Substitutions in a minibinder against a DUF3136 protein

The target is a DUF3136 domain-containing protein from Cyanophyceae, and the sequence used may be one domain of it. Its site is a mostly helical surface that mixes nonpolar side chains with polar and charged ones.

Target sequence: MSVPSNQRPTADRSRDLPDLDEHYGSYCRAMRMLVREGKSLKTVQQTVCWQQLARLHDCRPARYQEPDALYLRLCREGGAAGGAAAKR

Starting minibinder, 91 residues: PSLKEELFSAYDKMVEEVEEKKDDGEEVFRILVLFLVAMVEKIKADPKVNVSDEELFEYQNRIFNAIVKYYDSGDTTVFDVIKEVINEIVQ

This is the structural model for those sequences.
Amino acid sequence: MSVPSNQRPTADRSRDLPDLDEHYGSYCRAMRMLVREGKSLKTVQQTVCWQQLARLHDCRPARYQEPDALYLRLCREGGAAGGAAAKR
Amino acid sequence: PSLKEELFSAYDKMVEEVEEKKDDGEEVFRILVLFLVAMVEKIKADPKVNVSDEELFEYQNRIFNAIVKYYDSGDTTVFDVIKEVINEIVQ
């Protein structure tokens, strides 16, 4: 277990991945819930979950989905009979 | 009613709903997040409140982190955090 310095070395950010993943999951859960409630894109964009998702994407774009793309995917899930029908 | 009265009335209703649904973690998460969104909308709509977007973001973040702690572990500090934020914003 290497000791992090006062500047978190970039390689040591992998030690924090479970906490980042947990926070990412919570923001995604919040966005999904807001989409299900029918909140407008403008309302969703003004929430902390959108803004934090944007920051996470800027940090690791290959790991964290862009909030615009996530929003559109969640809208398709929420209204997509195809998603449920595809599973059946 | 003043903004402060509106926010605390909504807060009281939210607490009642959480108590009714407390065994359903997903429903409690939903109730808390919807309260946060409604609170922010009311604050932004009130011309008497002079809070910057940056300040409001930090208040939202503080509440959301407390919501997550409640969802993850039942840590009830979220309720105190929300009251503190309302009092700080609406002085």

At the start, binder helix 2 lies along target R29, A30, M33, L34, E37 and T43, while helix 3 meets target S26, Y27, V48, Q51 and Q52. All structures and binding effects here are computed rather than measured, and they may be mistaken. Each mutant is made from the best design so far, called the parent. Substitutions are always in the binder, and target residues are labelled as such.

The E6L mutant versus the parent: they are predicted to bind about the same. Position 6 is on helix 1, and neither glutamate nor leucine holds a contact with the target there, so removing the charge probably changes little at the interface. The parent stays.

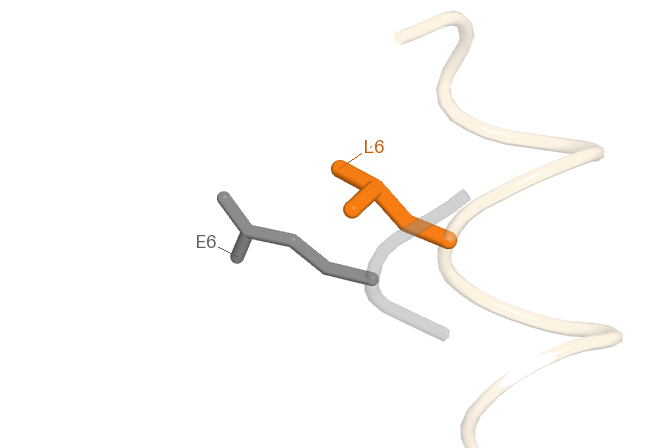
E6L, with no target residue near enough to draw; close-ups show the old side chain in gray, the new one in orange and target residues in blue. Dashes in these pictures mark polar contacts in a single prediction; a bond that most other predictions lack is treated as absent in the text.

Y71P is a predicted gain for binding. The tyrosine on helix 3 rests against target R29, and proline gives that up. Elsewhere, V33 now meets target L34, K44 reaches target Q46, and Q60 hydrogen-bonds to the backbone of that glutamine. Proline tends to bend or end a helix, so it may let the binder settle differently on the site. Y71P is carried forward.

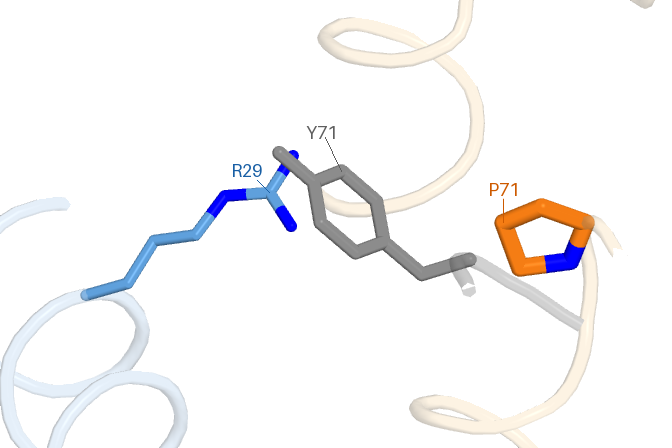
Y71P beside target R29.

K44L with F64P appears to impair binding severely in the prediction. In the parent, K44 on helix 2 lies against target Q46, and F64 on helix 3 sits among target S26, Y27, A30 and V48. The mutant cannot be placed reliably. Losing a central aromatic ring while putting proline inside a helix is the likelier cause, though the substitutions are not separated. Both are dropped.

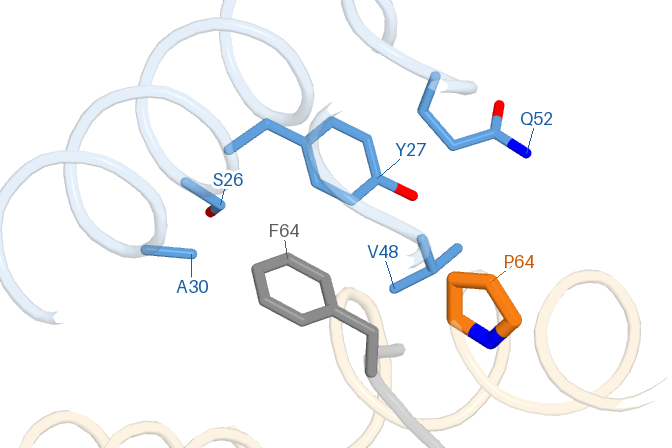
F64P with target S26, Y27, A30, V48 and Q52.

The F29M, L34Y, L36I, F64I mutant versus the parent: the mutant is predicted to bind far more weakly. On the parent's helix 2, F29 covers target R29 and A30, L34 meets target M33 and E37, and L36 grazes target V48. No dependable binding geometry emerges for the mutant. Replacing both F29 and F64 with smaller, nonaromatic side chains may leave the surface around target A30 poorly filled. None is kept.

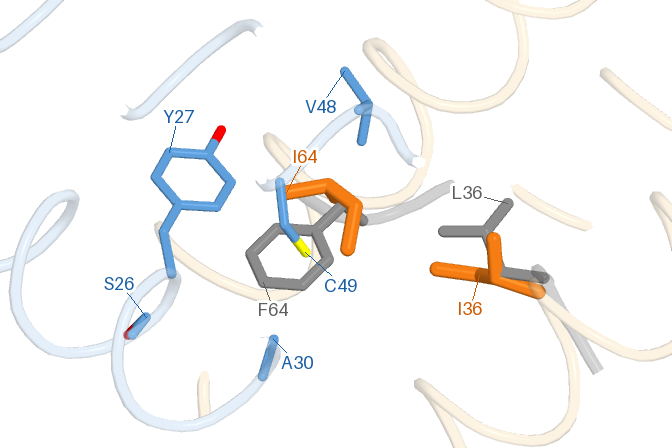
F64I and L36I with target S26, Y27, A30, V48 and C49.

E26V, V37I, F57Y and N61H together are a large predicted loss. In the parent, helix 2 pairs E26 with target R29 and sets V37 against target L34. On helix 3, F57 spans target V48, Q51, Q52 and R55, and N61 hydrogen-bonds to target Q52. Valine cannot keep the salt bridge, but the mutant's placement is too uncertain to trace the other effects. The parent stays.

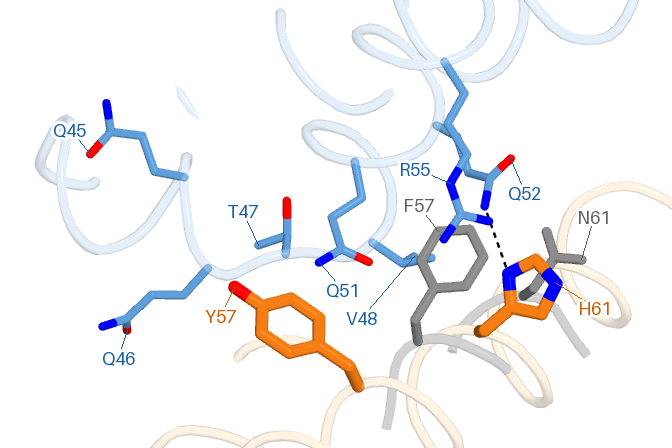
F57Y and N61H with target residues including V48, Q51, Q52 and R55.

K44N with D72E appears to have no effect on predicted binding. The shorter asparagine only brushes target Q46, where lysine lies against it, and position 72 on helix 3 has no lasting contact with either acid. The lysine contact seems dispensable. Neither substitution is carried forward.

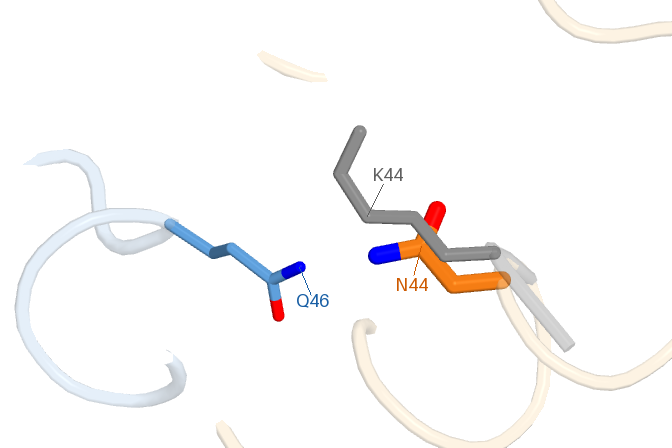
K44N beside target Q46.

So, the G25E mutant versus the parent: modelled binding is about the same. Glycine on helix 2 only skims target R29, and so does glutamate. No salt bridge forms, which suggests that an opposite charge needs a suitable orientation as well as proximity to help. G25 remains.

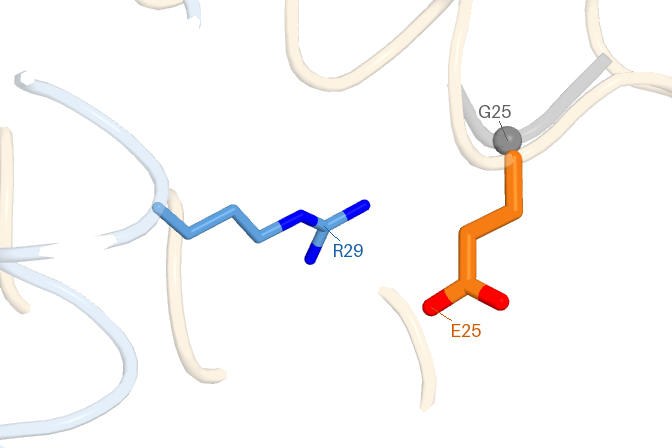
G25E beside target R29.

G25P with K44N is predicted to be binding-neutral. Proline stays at the fringe of target R29, and asparagine again loosens the contact with target Q46. Position 25 probably accepts such different residues because it contributes little to the interface. The parent is unchanged.

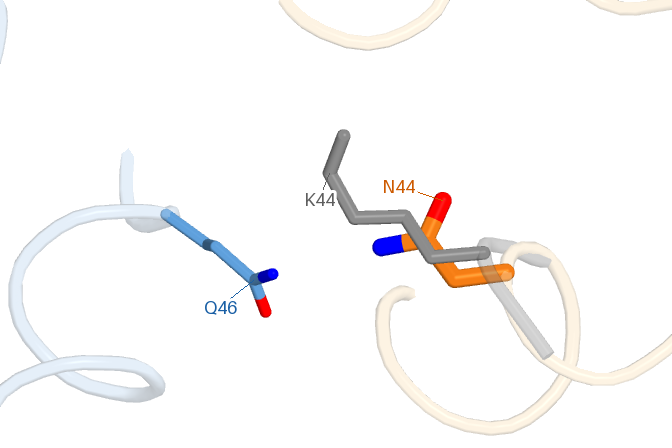
K44N, from the mutant that also carries G25P, beside target Q46.

L34M, V40I, Q60I and N61R appear to impair modelled binding greatly. On helix 2, M34 keeps the leucine's partners, and I40, like valine, makes only glancing contact. On helix 3, Q60 hydrogen-bonds to the backbone of target Q46 and V48, whereas isoleucine can only rest against target Q46 and T47. R61 loses the hydrogen bond to target Q52. The salt bridges to target R29 and E37 also disappear, as does the contact of V37 with target L34. Nonpolar contact seems a poor replacement for these directional bonds, although no single substitution can be blamed. All are dropped.

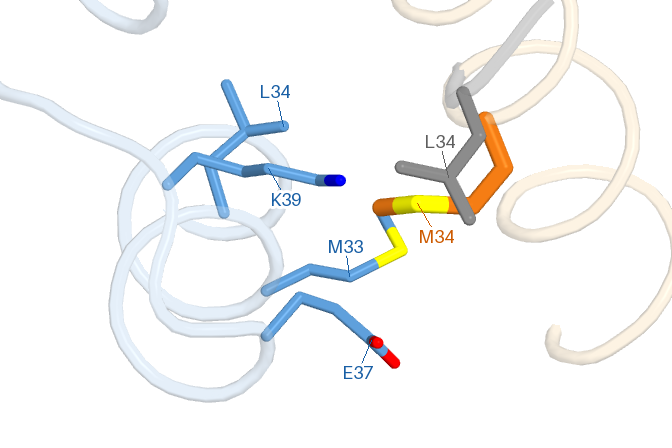
L34M with target M33, L34, E37 and K39.

The R30L, N61Q mutant versus the parent: they are expected to bind about equally. Leucine on helix 2 loses the arginine's salt bridge to target E37 but still lies against target M33 and E37. Glutamine keeps the hydrogen bond to target Q52 and adds one to target Y27. Meanwhile, E26 and F29 replace binder V33 and L34 against target M33. Either the salt bridge matters little or the gains offset the losses. The parent stays.

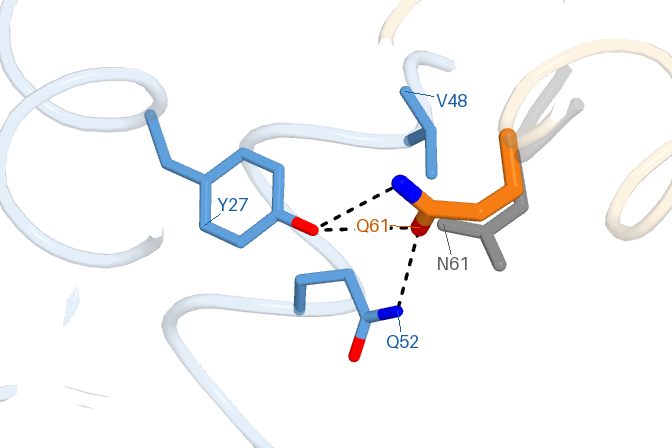
N61Q with target Y27, V48 and Q52.

T76P with N87L is a gain for predicted binding. Position 76 is in a loop and position 87 on helix 4, and neither has a stable target contact before or after, so the contacts do not explain the result. Proline might stiffen the loop, and leucine generally suits a helix better than asparagine. Both are carried forward, joining Y71P.

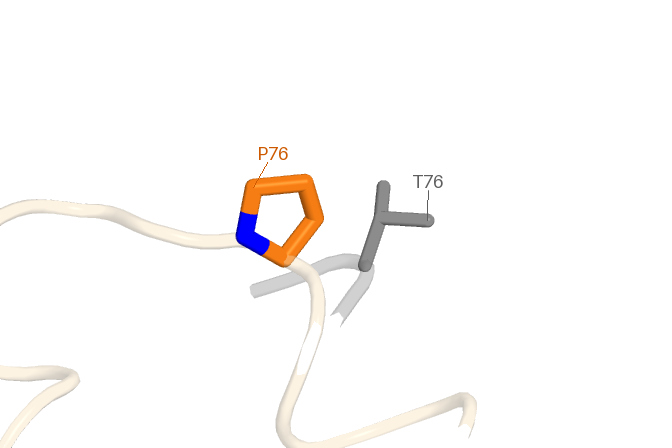
T76P, with no target residue near enough to draw.

E26D, R30A, F57R and F64M appear to weaken computed binding sharply. D26 touches target R29 without the salt bridge, and binder A30 no longer reaches target M33 or E37. R57 holds none of the phenylalanine's contacts, while M64 keeps target Y27 and V48 but loses target S26 and A30. The binder shifts, pairing E41 with target K39 and bringing D72 near the like-charged target E22. Several anchors probably weaken at once. None is kept.

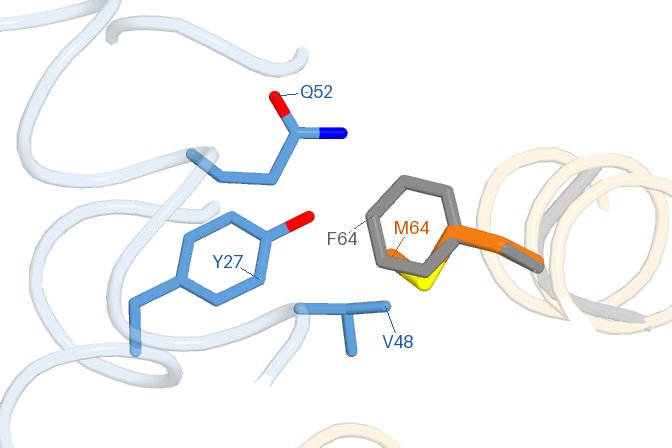
F64M with target Y27, V48 and Q52, the old binder overlaid on the new pose.

The P71A, K83E mutant versus the parent: predicted binding is much weaker. Neither position 71 on helix 3 nor position 83 on helix 4 engages the target in either design. Q60 loses its contact with target T47, which hardly accounts for so large a drop. A role for P71 in shaping the binder would fit its earlier gain, but the charge reversal at 83 could also matter. The parent stays.

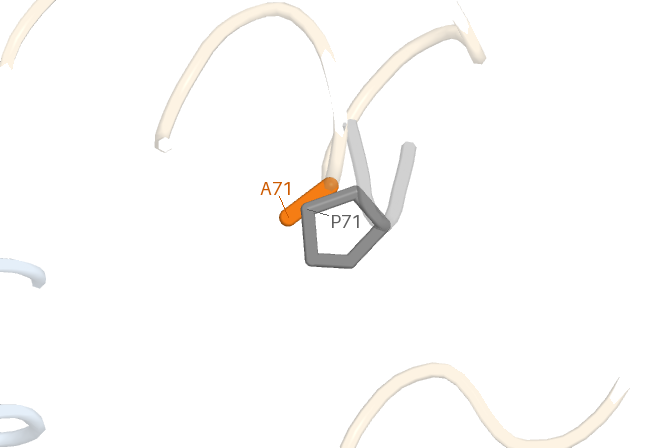
P71A, with no target residue within drawing range.

F29L with Q60A is a large loss for modelled binding. Leucine touches target R29 and M33 but leaves target A30, which the ring covers. Alanine loses the glutamine's hydrogen bond to the backbone of target V48 and most of its contact there. V33 and V37 also come away from target L34. Both helices seem to lose their grip, with the share of each substitution unknown. Both are dropped.

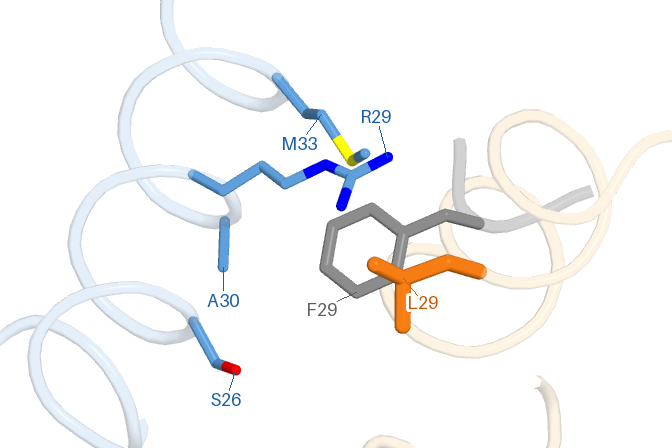
F29L with target S26, R29, A30 and M33.

K4R, V33I, V37A and D72E appear to improve binding in the prediction. On helix 2, I33 keeps the valine's contact with target L34 and extends to target A30. A37 withdraws from target L34, only grazing it and target T43 and T47, while E26 gains contact with target M33. Position 4 on helix 1 stays out of contact, and E72 sits near target E22, a like-charge pairing that is unlikely to help. Growing at 33 while shrinking at 37 may seat the helix better, though no mutant isolates this. All four are carried forward.

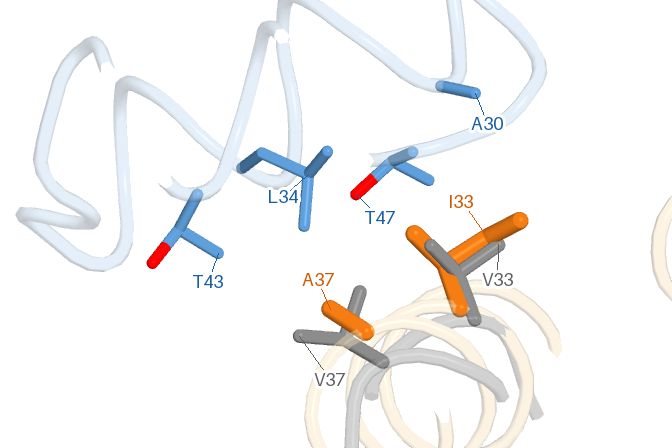
V33I and V37A with target A30, L34, T43 and T47.

So, the F29W mutant versus the parent: the mutant is predicted to bind far more weakly. Phenylalanine fits against target R29, A30 and M33, and with tryptophan the binder finds no convincing position. As a lone substitution, this ties the loss to position 29. The larger ring system probably does not fit the space, even though it is also aromatic. F29 remains.

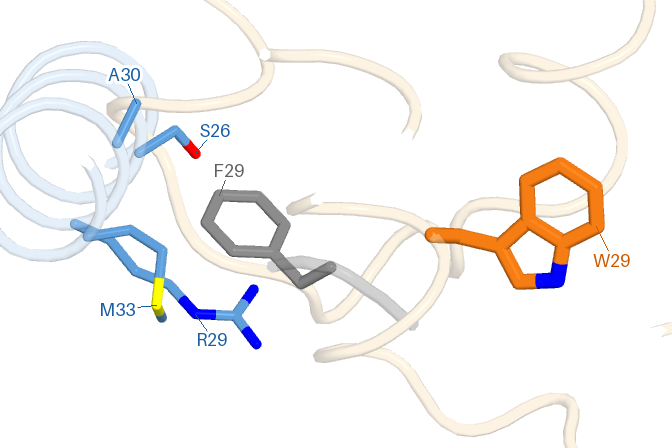
F29W overlaid on the earlier design's pose, with target S26, R29, A30 and M33.

F29D with F57W is a predicted loss for binding. Aspartate forms a salt bridge with target R29 and still touches target M33, but leaves target A30. Tryptophan keeps target Q51 and R55 while losing target V48 and Q52. Elsewhere, E41 pairs with target K39, and I33 replaces E26 and R30 against target M33. The new charge pairs may partly offset the poorer packing, which would explain a milder drop than in the other mutants at position 29. The parent stays.

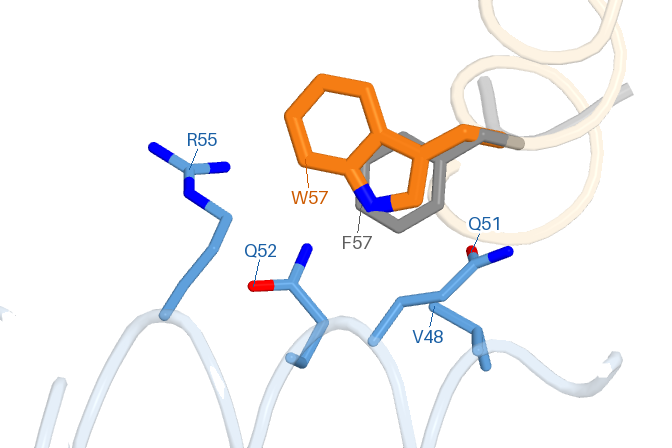
F57W with target V48, Q51, Q52 and R55.

F29Y, I33F, E41H and Q60K appear to impair predicted binding severely. In the parent, F29 and I33 both meet target A30, E41 on helix 2 hydrogen-bonds to target T43, and Q60 bonds to the backbone of target Q46 and V48. The mutant gives no trustworthy complex to inspect. Added bulk at 29 and 33 could crowd the interface, and lysine cannot both donate and accept hydrogen bonds as glutamine does. None is kept.

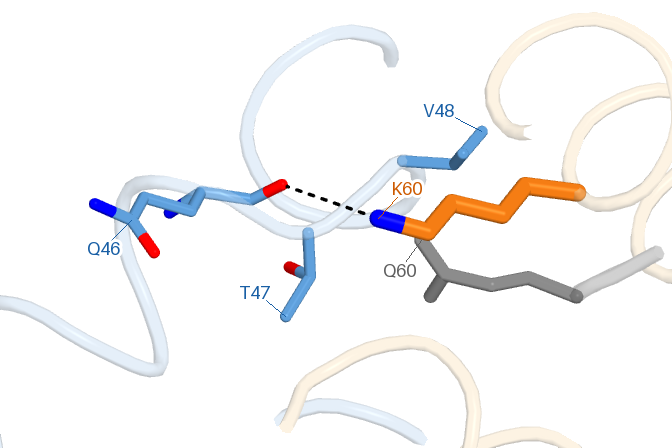
Q60K with target Q46, T47 and V48.

The A37I, F57V mutant versus the parent: the mutant is expected to bind much more weakly. I37 makes fuller contact with target L34 and T47 than alanine, but I33 moves off target A30 and L34 onto target M33, which E26 leaves. V57 only skims target V48, Q51 and Q52 and no longer reaches target R55. The missing ring is a plausible cause, and bulk at 37 may also displace helix 2. Both are dropped.

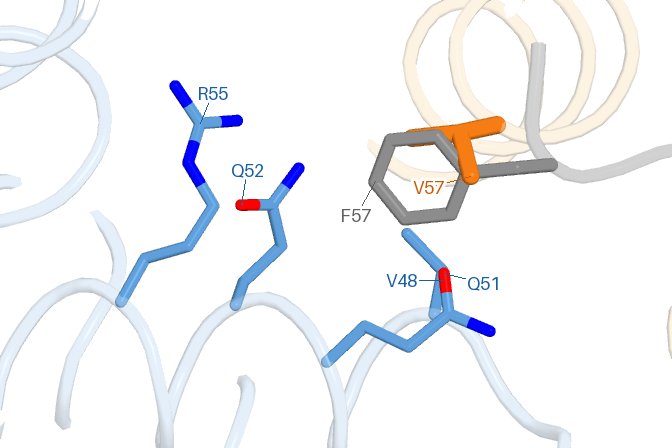
F57V with target V48, Q51, Q52 and R55.

The best design overall carries K4R, V33I, V37A, Y71P, D72E, T76P and N87L. It is predicted to bind far better than the start, and its interface is modelled with confidence.

Final sequence: PSLREELFSAYDKMVEEVEEKKDDGEEVFRILILFLAAMVEKIKADPKVNVSDEELFEYQNRIFNAIVKYPESGDPTVFDVIKEVILEIVQ

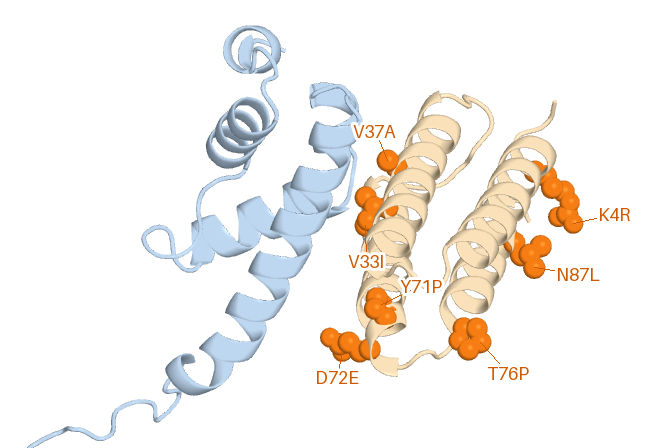
The whole final complex, with the target in pale blue, the binder in pale orange and side chains that differ from the start as orange spheres.

For this target, the predictions favor an interface built on phenylalanines: F29 against target R29, A30 and M33, F57 across target V48, Q51, Q52 and R55, and F64 among target S26, Y27, A30 and V48. Every mutant that replaces one fares worse, although only position 29 is tested alone. They also favor isoleucine at 33, against target A30 and L34, paired with a small residue at 37.

Among polar contacts, the predictions favor glutamine at 60 for the backbone of target Q46 and V48, and an amide at 61 for target Q52. The best design also keeps E26 paired with target R29, R30 with target E37 and E41 with target T43, though leucine at 30 is tolerated alongside N61Q. Positions 6, 25 and 44 seem permissive. Away from direct contact, proline at 71 is favored, as is P76 together with L87. The changes to avoid are tryptophan at 29 and, on the evidence of combined substitutions, proline at 64, loss of the aromatic rings, and side chains at 60 that give up the backbone hydrogen bonds.